A nanobody against ribosome-binding factor A

The starting design was a 125-residue nanobody that sat against a largely helical surface of ribosome-binding factor A from unclassified Acidobacteriota, mostly through its CDR2 and CDR3 loops. All structures and binding effects here were model predictions, and experiments might show something different.

Target: MRERGHRAERVAELIREELGELLQCEVKDPRVGFATVIAVHVSADMRTARVAVSILGDESQKKQSMEGLASARNYLRHELAQRLGLRHVPAMVFELDRTEESAQRIEELLRQSRNKP

Starting design: EVQLLESGGGLVQPGGSLRLSCAASGRTDSLRTMGWFRQAPGKGREFVATIILSSGTAYYGDSVKGRFTISRDNSKNTAYLQMNSLRAEDTAVYYCAAAGKVDPDYDDPEAYDYWGQGTQVTVSS

Backbone model:
Amino acid sequence: MRERGHRAERVAELIREELGELLQCEVKDPRVGFATVIAVHVSADMRTARVAVSILGDESQKKQSMEGLASARNYLRHELAQRLGLRHVPAMVFELDRTEESAQRIEELLRQSRNKP
Amino acid sequence: EVQLLESGGGLVQPGGSLRLSCAASGRTDSLRTMGWFRQAPGKGREFVATIILSSGTAYYGDSVKGRFTISRDNSKNTAYLQMNSLRAEDTAVYYCAAAGKVDPDYDDPEAYDYWGQGTQVTVSS
């Protein structure tokens, strides 16, 4: 079981890449077309994938896009399974990512650590 | 039921380039990934690159990242390996590999169902 985390990280990377491409190319709902996959985290048992998405737009557009992603969840899971040749893909949970504020905080912390050895 | 035929190997000077091709035939509609491994004399098979056929997403071994590029042409059922900035340590037999699923351990030879016979690449001055 030493490699459970390694496999989950690799599955997460496969999902992130393939789902990103699917959202750009296959989903025709214009509300969803503004969604970008930021990160994917797969549980150790490989049953659940938490998908962080960034959505361009105001709060009303973000809400509509998240609802569109939730309604498309089973379709997207089936498309991922087809592309990867897998019988089962982890169930996806979409989460709105607001990393603009988090990215600013990370940059500030990195700047502080470089300036204060 | 899938056959893989490599081509494009040969002798090249250090710093040079080669392009390998791998043509798949047979029941190619079942394939999901194609890739390359290499084997130098006395060593095991080393992962070089793999590509997911549907999306074109590619993964590389650490020793070749930045120098090699894998691509595919689905209309010809063919994968390509562009090898640039070649070095003596790139000398090996290069094997095409393919599978009907994308395994998270795509750098493990056991993740692949079909193998070509290999093509020799020799980098020497």

Residues were numbered sequentially along each chain, not by an antibody scheme. CDR2 lay against the target's Leu14, Glu17, Glu18 and Arg83. CDR3 covered a hydrophobic patch formed by the target's Val11, Leu14, Leu84 and Leu86, and paired its aspartates with the target's Arg7 and Arg10. From CDR1, Arg32 reached the backbone of the target's Gln82.

The first mutant was Y106W, in CDR3, where the tyrosine had rested against the target's Arg10. With this mutation, the binder ended up binding better in the model. Trp106 kept that contact and also reached the target's Leu14, while the binder's Tyr59 picked up the target's Glu13. The larger ring probably helped by spanning the arginine side chain and the hydrophobic patch. This mutant became the incumbent, the best design so far and the base for further mutations.

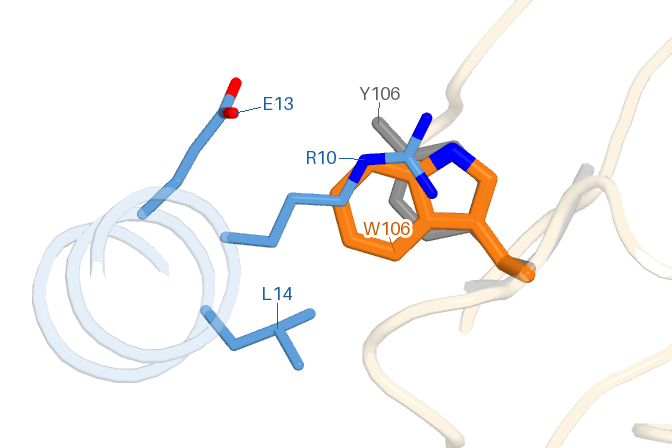
Y106W with the target's Arg10, Glu13 and Leu14, showing the old side chain in gray, the new one in orange and target residues in blue. Throughout, dashed lines are the polar contacts of just the one model drawn; the text goes by what most predictions agree on, which may be fewer bonds.

Next came I52P/S54R/V102I. In CDR2, Ile52 had touched the target's Glu18, and Ser54 its Glu18 and Arg83; in CDR3, Val102 had lain on the target's Leu14 and Leu84. Predicted binding went up against the incumbent, and all three mutations were kept. Arg54 formed salt bridges with the target's Glu21 and Glu26, despite the like charge of Arg83 nearby. Ile102 added packing against the target's Glu18, which Pro52 only grazed, and its backbone hydrogen bonding shifted from Leu84 to Arg83 and Gly85. Charge pairing and fuller packing were both plausible contributors, but no mutation could be credited alone.

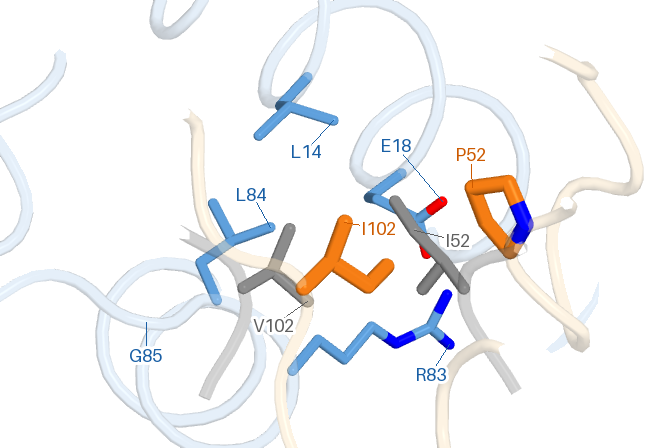
V102I and I52P with the target's Leu14, Glu18, Arg83, Leu84 and Gly85.

G100K replaced a CDR3 glycine that only brushed the target's Gln82. The mutation was computed to be binding-neutral and was not kept. Lysine made the same marginal contact, so its added length and charge apparently found no useful partner.

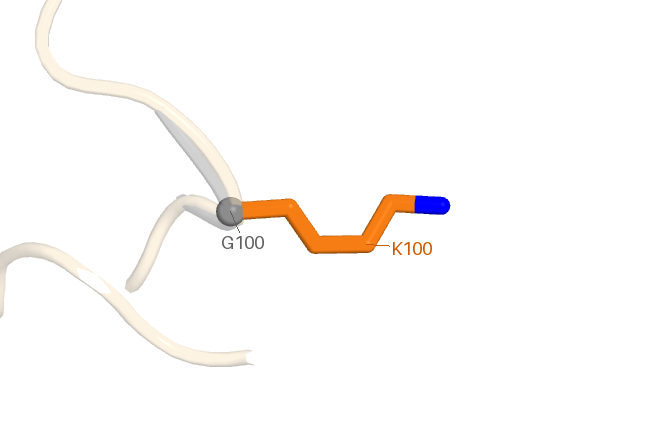
G100K, with no target residue close enough to be drawn.

T57Y/D105W altered Thr57 in CDR2, which had hydrogen-bonded to the target's Glu17, and Asp105 in CDR3, which had a salt bridge to its Arg7. The pair seemed not to matter for predicted binding, and the incumbent stayed. Tyr57 still leaned on Glu17 without the hydrogen bond, while Trp105 spread over the target's Met1, Arg2, Arg7 and Arg10. New packing may have roughly repaid the lost polar interactions.

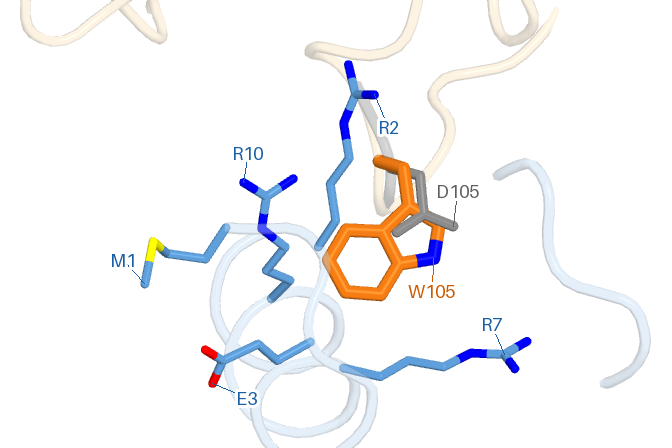
D105W with the target's Met1, Arg2, Glu3, Arg7 and Arg10.

D107E lengthened the CDR3 acid that paired with the target's Arg10. On this prediction, it made binding weaker, so Asp107 stayed. The salt bridge survived, but in CDR2, Ser55 lost its hydrogen bond to the target's Glu18, and Thr57 and Tyr59 lost packing against its Glu17 and Glu13. Accommodating the extra methylene may have nudged the whole binder, loosening another loop even though the charge was conserved.

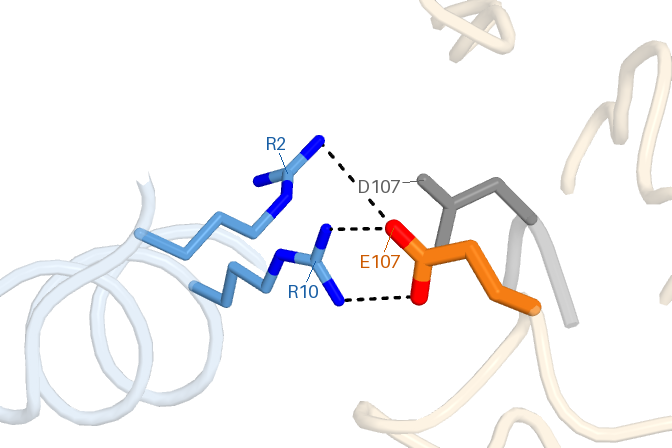
D107E with the target's Arg2 and Arg10.

S55G/D107H changed that same aspartate along with Ser55, which had touched the target's Glu17 and hydrogen-bonded to its Glu18. In silico, the pair lowered affinity sharply and was discarded. Gly55 held no steady contact, and His107 only skimmed the target's Met1 and Arg10. Losing polar anchors in both loops was the likely cause, though their shares could not be separated.

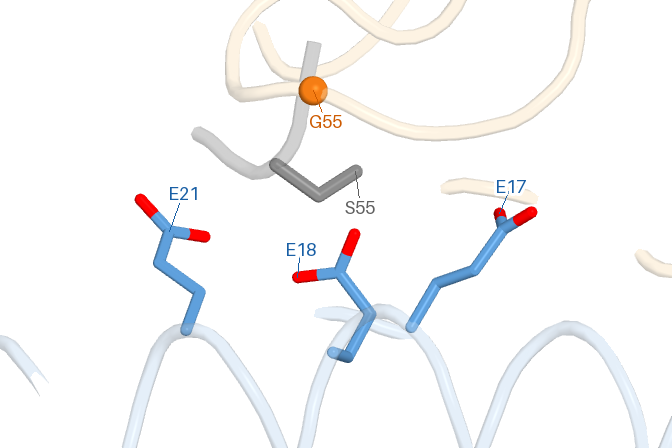
S55G with the target's Glu17, Glu18 and Glu21.

R54D/S55N replaced the arginine that bridged to the target's Glu21 and Glu26 and the serine that bonded to its Glu18. The binder ended up with far worse predicted binding than the incumbent. Asp54 placed a negative charge near Glu18, Asn55 found no stable partner, and the binder's Ile102 lost some of its packing. An acid facing this row of glutamates was probably repelled, and removing the serine hydroxyl may have added to the cost.

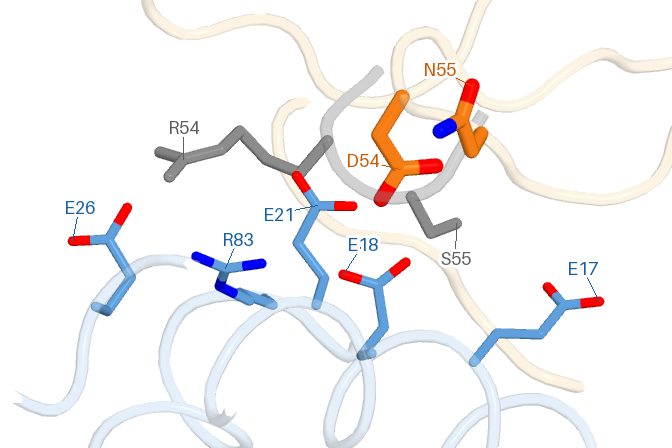
R54D and S55N with the target's Glu17, Glu18, Glu21, Glu26 and Arg83.

I102L/W106F/D107Y lay wholly within CDR3. Ile102 had contacted the target's Leu14, Glu18 and Leu84, Trp106 its Arg10 and Leu14, and Asp107 its Arg10. Modelled binding fell far below the incumbent's. Leu102 no longer reached Glu18, Phe106 let go of Arg10, and Tyr107 offered that arginine a hydrogen bond and packing in place of a charge. The binder's Asp105 took up a salt bridge with Arg10, but this apparently could not offset the combined losses.

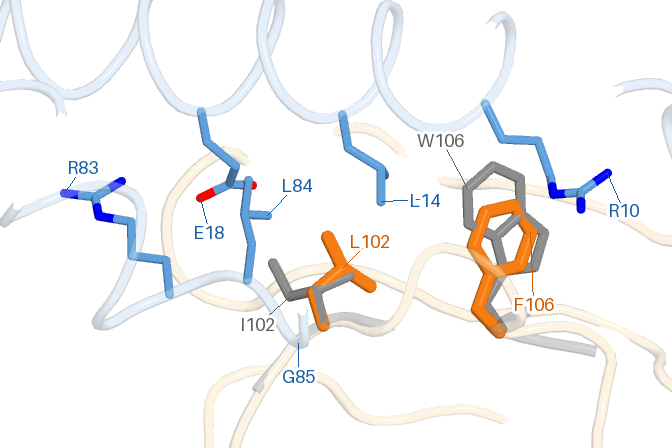
I102L and W106F with the target's Arg10, Leu14, Glu18, Arg83, Leu84 and Gly85.

D103N removed a CDR3 charge. Asp103 had paired with the target's Arg7 in the starting design, but in the incumbent it only grazed Arg7, Leu14 and Gly85. The mutation was neutral for predicted binding and was not adopted. Asn103 made the same faint contacts, suggesting that this acid mattered little without its salt bridge.

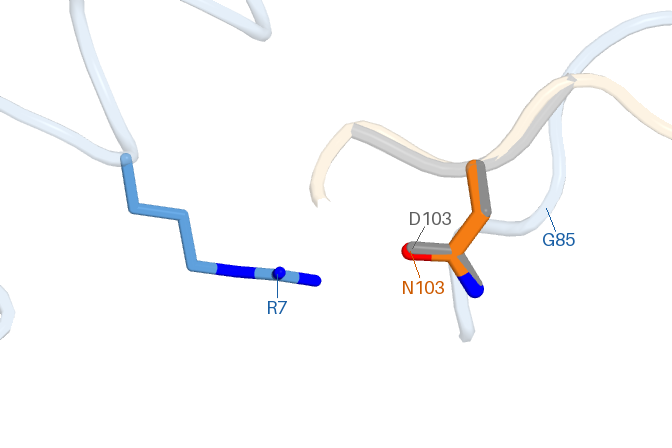
D103N with the target's Arg7 and Gly85.

R32N/G100K combined a CDR1 mutation with the lysine tried earlier. Arg32 by then rested on the target's Arg83, and Gly100 scarcely met its Gln82. The pair seemed to help binding in the model and became the incumbent. Asn32 still touched Arg83, and Lys100 remained peripheral, so the contacts did not explain the gain. Since G100K alone had been neutral, R32N was implicated, by itself or together with the lysine. One possibility was that it eased repulsion from the positive Arg83.

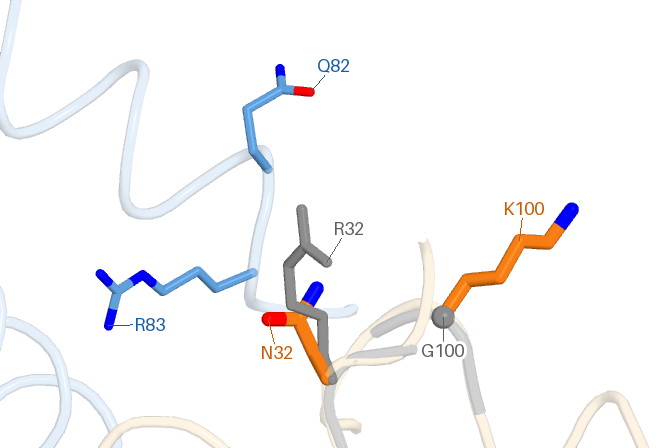
R32N and G100K with the target's Gln82 and Arg83.

K101R/P104A/D107N returned to CDR3. Lys101 had hydrogen-bonded to the backbone of the target's Ala81 and lain along Arg83 to Gly85. Pro104 had nestled among the target's Arg7, Val11, Leu14 and Leu86, and Asp107 now bridged to both its Arg2 and Arg10. On this prediction, the mutations made binding far weaker. The mutant could not be placed reliably on the target, so there were no new contacts to interpret or to single out one mutation.

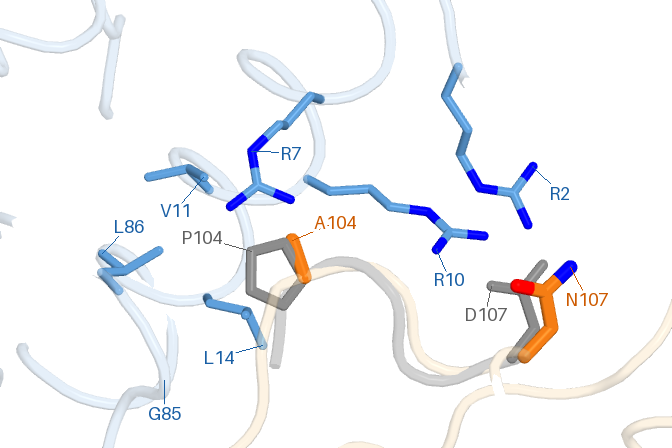
P104A and D107N laid onto the incumbent's pose, with the target's Arg2, Arg7, Arg10, Val11, Leu14, Gly85 and Leu86.

Y59F/I102F/D107G changed Tyr59, which had rested on the target's Glu13 and Leu14, along with Ile102 on the hydrophobic patch and the salt-bridging Asp107. In silico, affinity dropped steeply, and again no trustworthy pose emerged. Phenylalanine may have been too bulky at position 102, and glycine removed a charge while adding flexibility, but neither idea was tested separately.

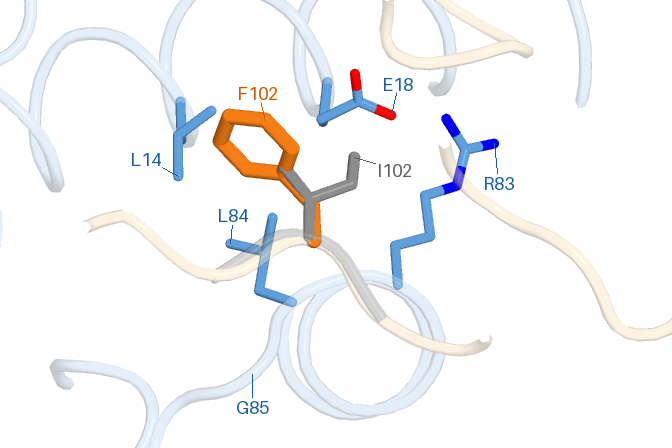
I102F laid onto the incumbent's pose, with the target's Leu14, Glu18, Arg83, Leu84 and Gly85.

R54I/Y59W/K100R followed. In this incumbent, Arg54 lay against the target's Glu21 and Arg83 without its earlier salt bridges, Tyr59 met Glu13 and Leu14, and Lys100 brushed Gln82 and Arg83. The binder ended up binding far worse in the model. Ile54 kept the packing, Trp59 even added a hydrogen bond to Glu13, and Arg100 had no lasting contact. Elsewhere, the binder's Ser55 lost the target's Glu17, and Asp107 its bridge to Arg2. Removing a positive charge beside the glutamates may have hurt, though the contacts changed modestly for so large a drop.

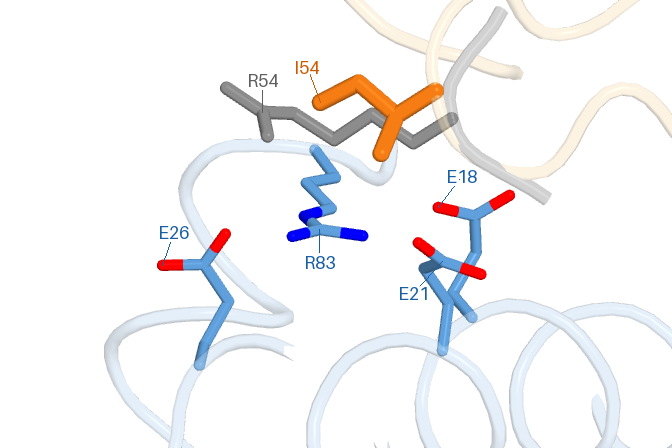
R54I with the target's Glu18, Glu21, Glu26 and Arg83.

P104V changed only the proline seated among the target's Arg7, Val11, Leu14 and Leu86, whose backbone also hydrogen-bonded to the target's Arg10. Predicted binding went far down against the incumbent, and the model could not settle on a pose. Valine is hydrophobic too, so the site probably depended on proline's compact ring or on the backbone shape it imposed.

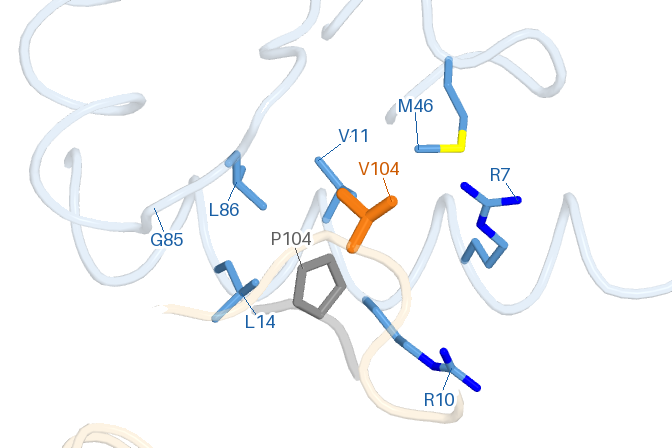
P104V with the target's Arg7, Arg10, Val11, Leu14, Met46, Gly85 and Leu86.

R54K exchanged the CDR2 arginine lying against the target's Glu21 and Arg83 for another basic residue. It was predicted to be binding-neutral, and the incumbent stayed. Lys54 kept the contact with Arg83 but not with Glu21, suggesting that positive charge near the acidic surface mattered more than the exact packing.

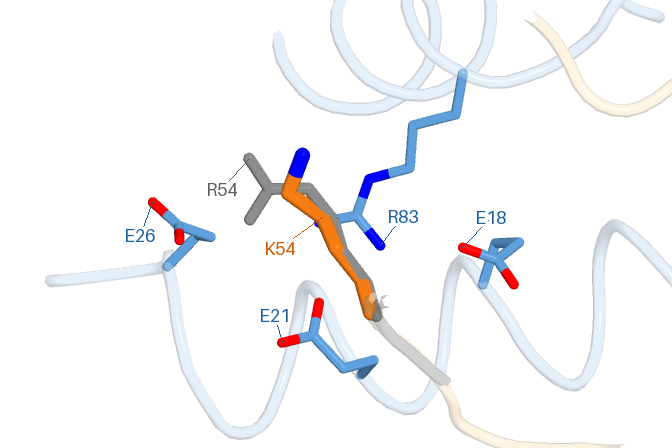
R54K with the target's Glu18, Glu21, Glu26 and Arg83.

The best design overall carried R32N/I52P/S54R/G100K/V102I/Y106W. It was predicted to bind far better than the starting design, with a confidently modelled interface.

Final design: EVQLLESGGGLVQPGGSLRLSCAASGRTDSLNTMGWFRQAPGKGREFVATIPLRSGTAYYGDSVKGRFTISRDNSKNTAYLQMNSLRAEDTAVYYCAAAKKIDPDWDDPEAYDYWGQGTQVTVSS

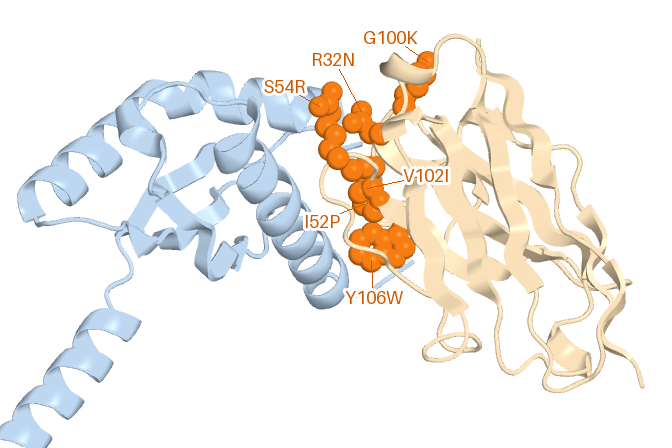
The final complex, with the target in pale blue, the binder in pale orange and side chains that differ from the start as orange spheres.

The predictions favored a binder whose CDR3 fitted closely around the target's Leu14, with isoleucine at position 102, proline at 104 and tryptophan at 106, while Lys101 and Ile102 hydrogen-bonded to the target's backbone between Ala81 and Gly85. On either side they favored complementary polar groups: a short acid at binder position 107 for the target's Arg2 and Arg10, and arginine or lysine at 54 with serine at 55 for its glutamates. Neutral asparagine was preferred to arginine at binder position 32, at least alongside Lys100. Binder positions 100 and 103 tolerated change, as did 57 and 105 when mutated together.

The clearest things to avoid were valine in place of Pro104 and glutamate in place of Asp107, each of which lowered predicted binding alone. Every mutant lacking Asp107 fared worse. So did those that lost the positive charge at 54, replaced Ser55 or put leucine or phenylalanine at 102, although those warnings came only from combined mutations.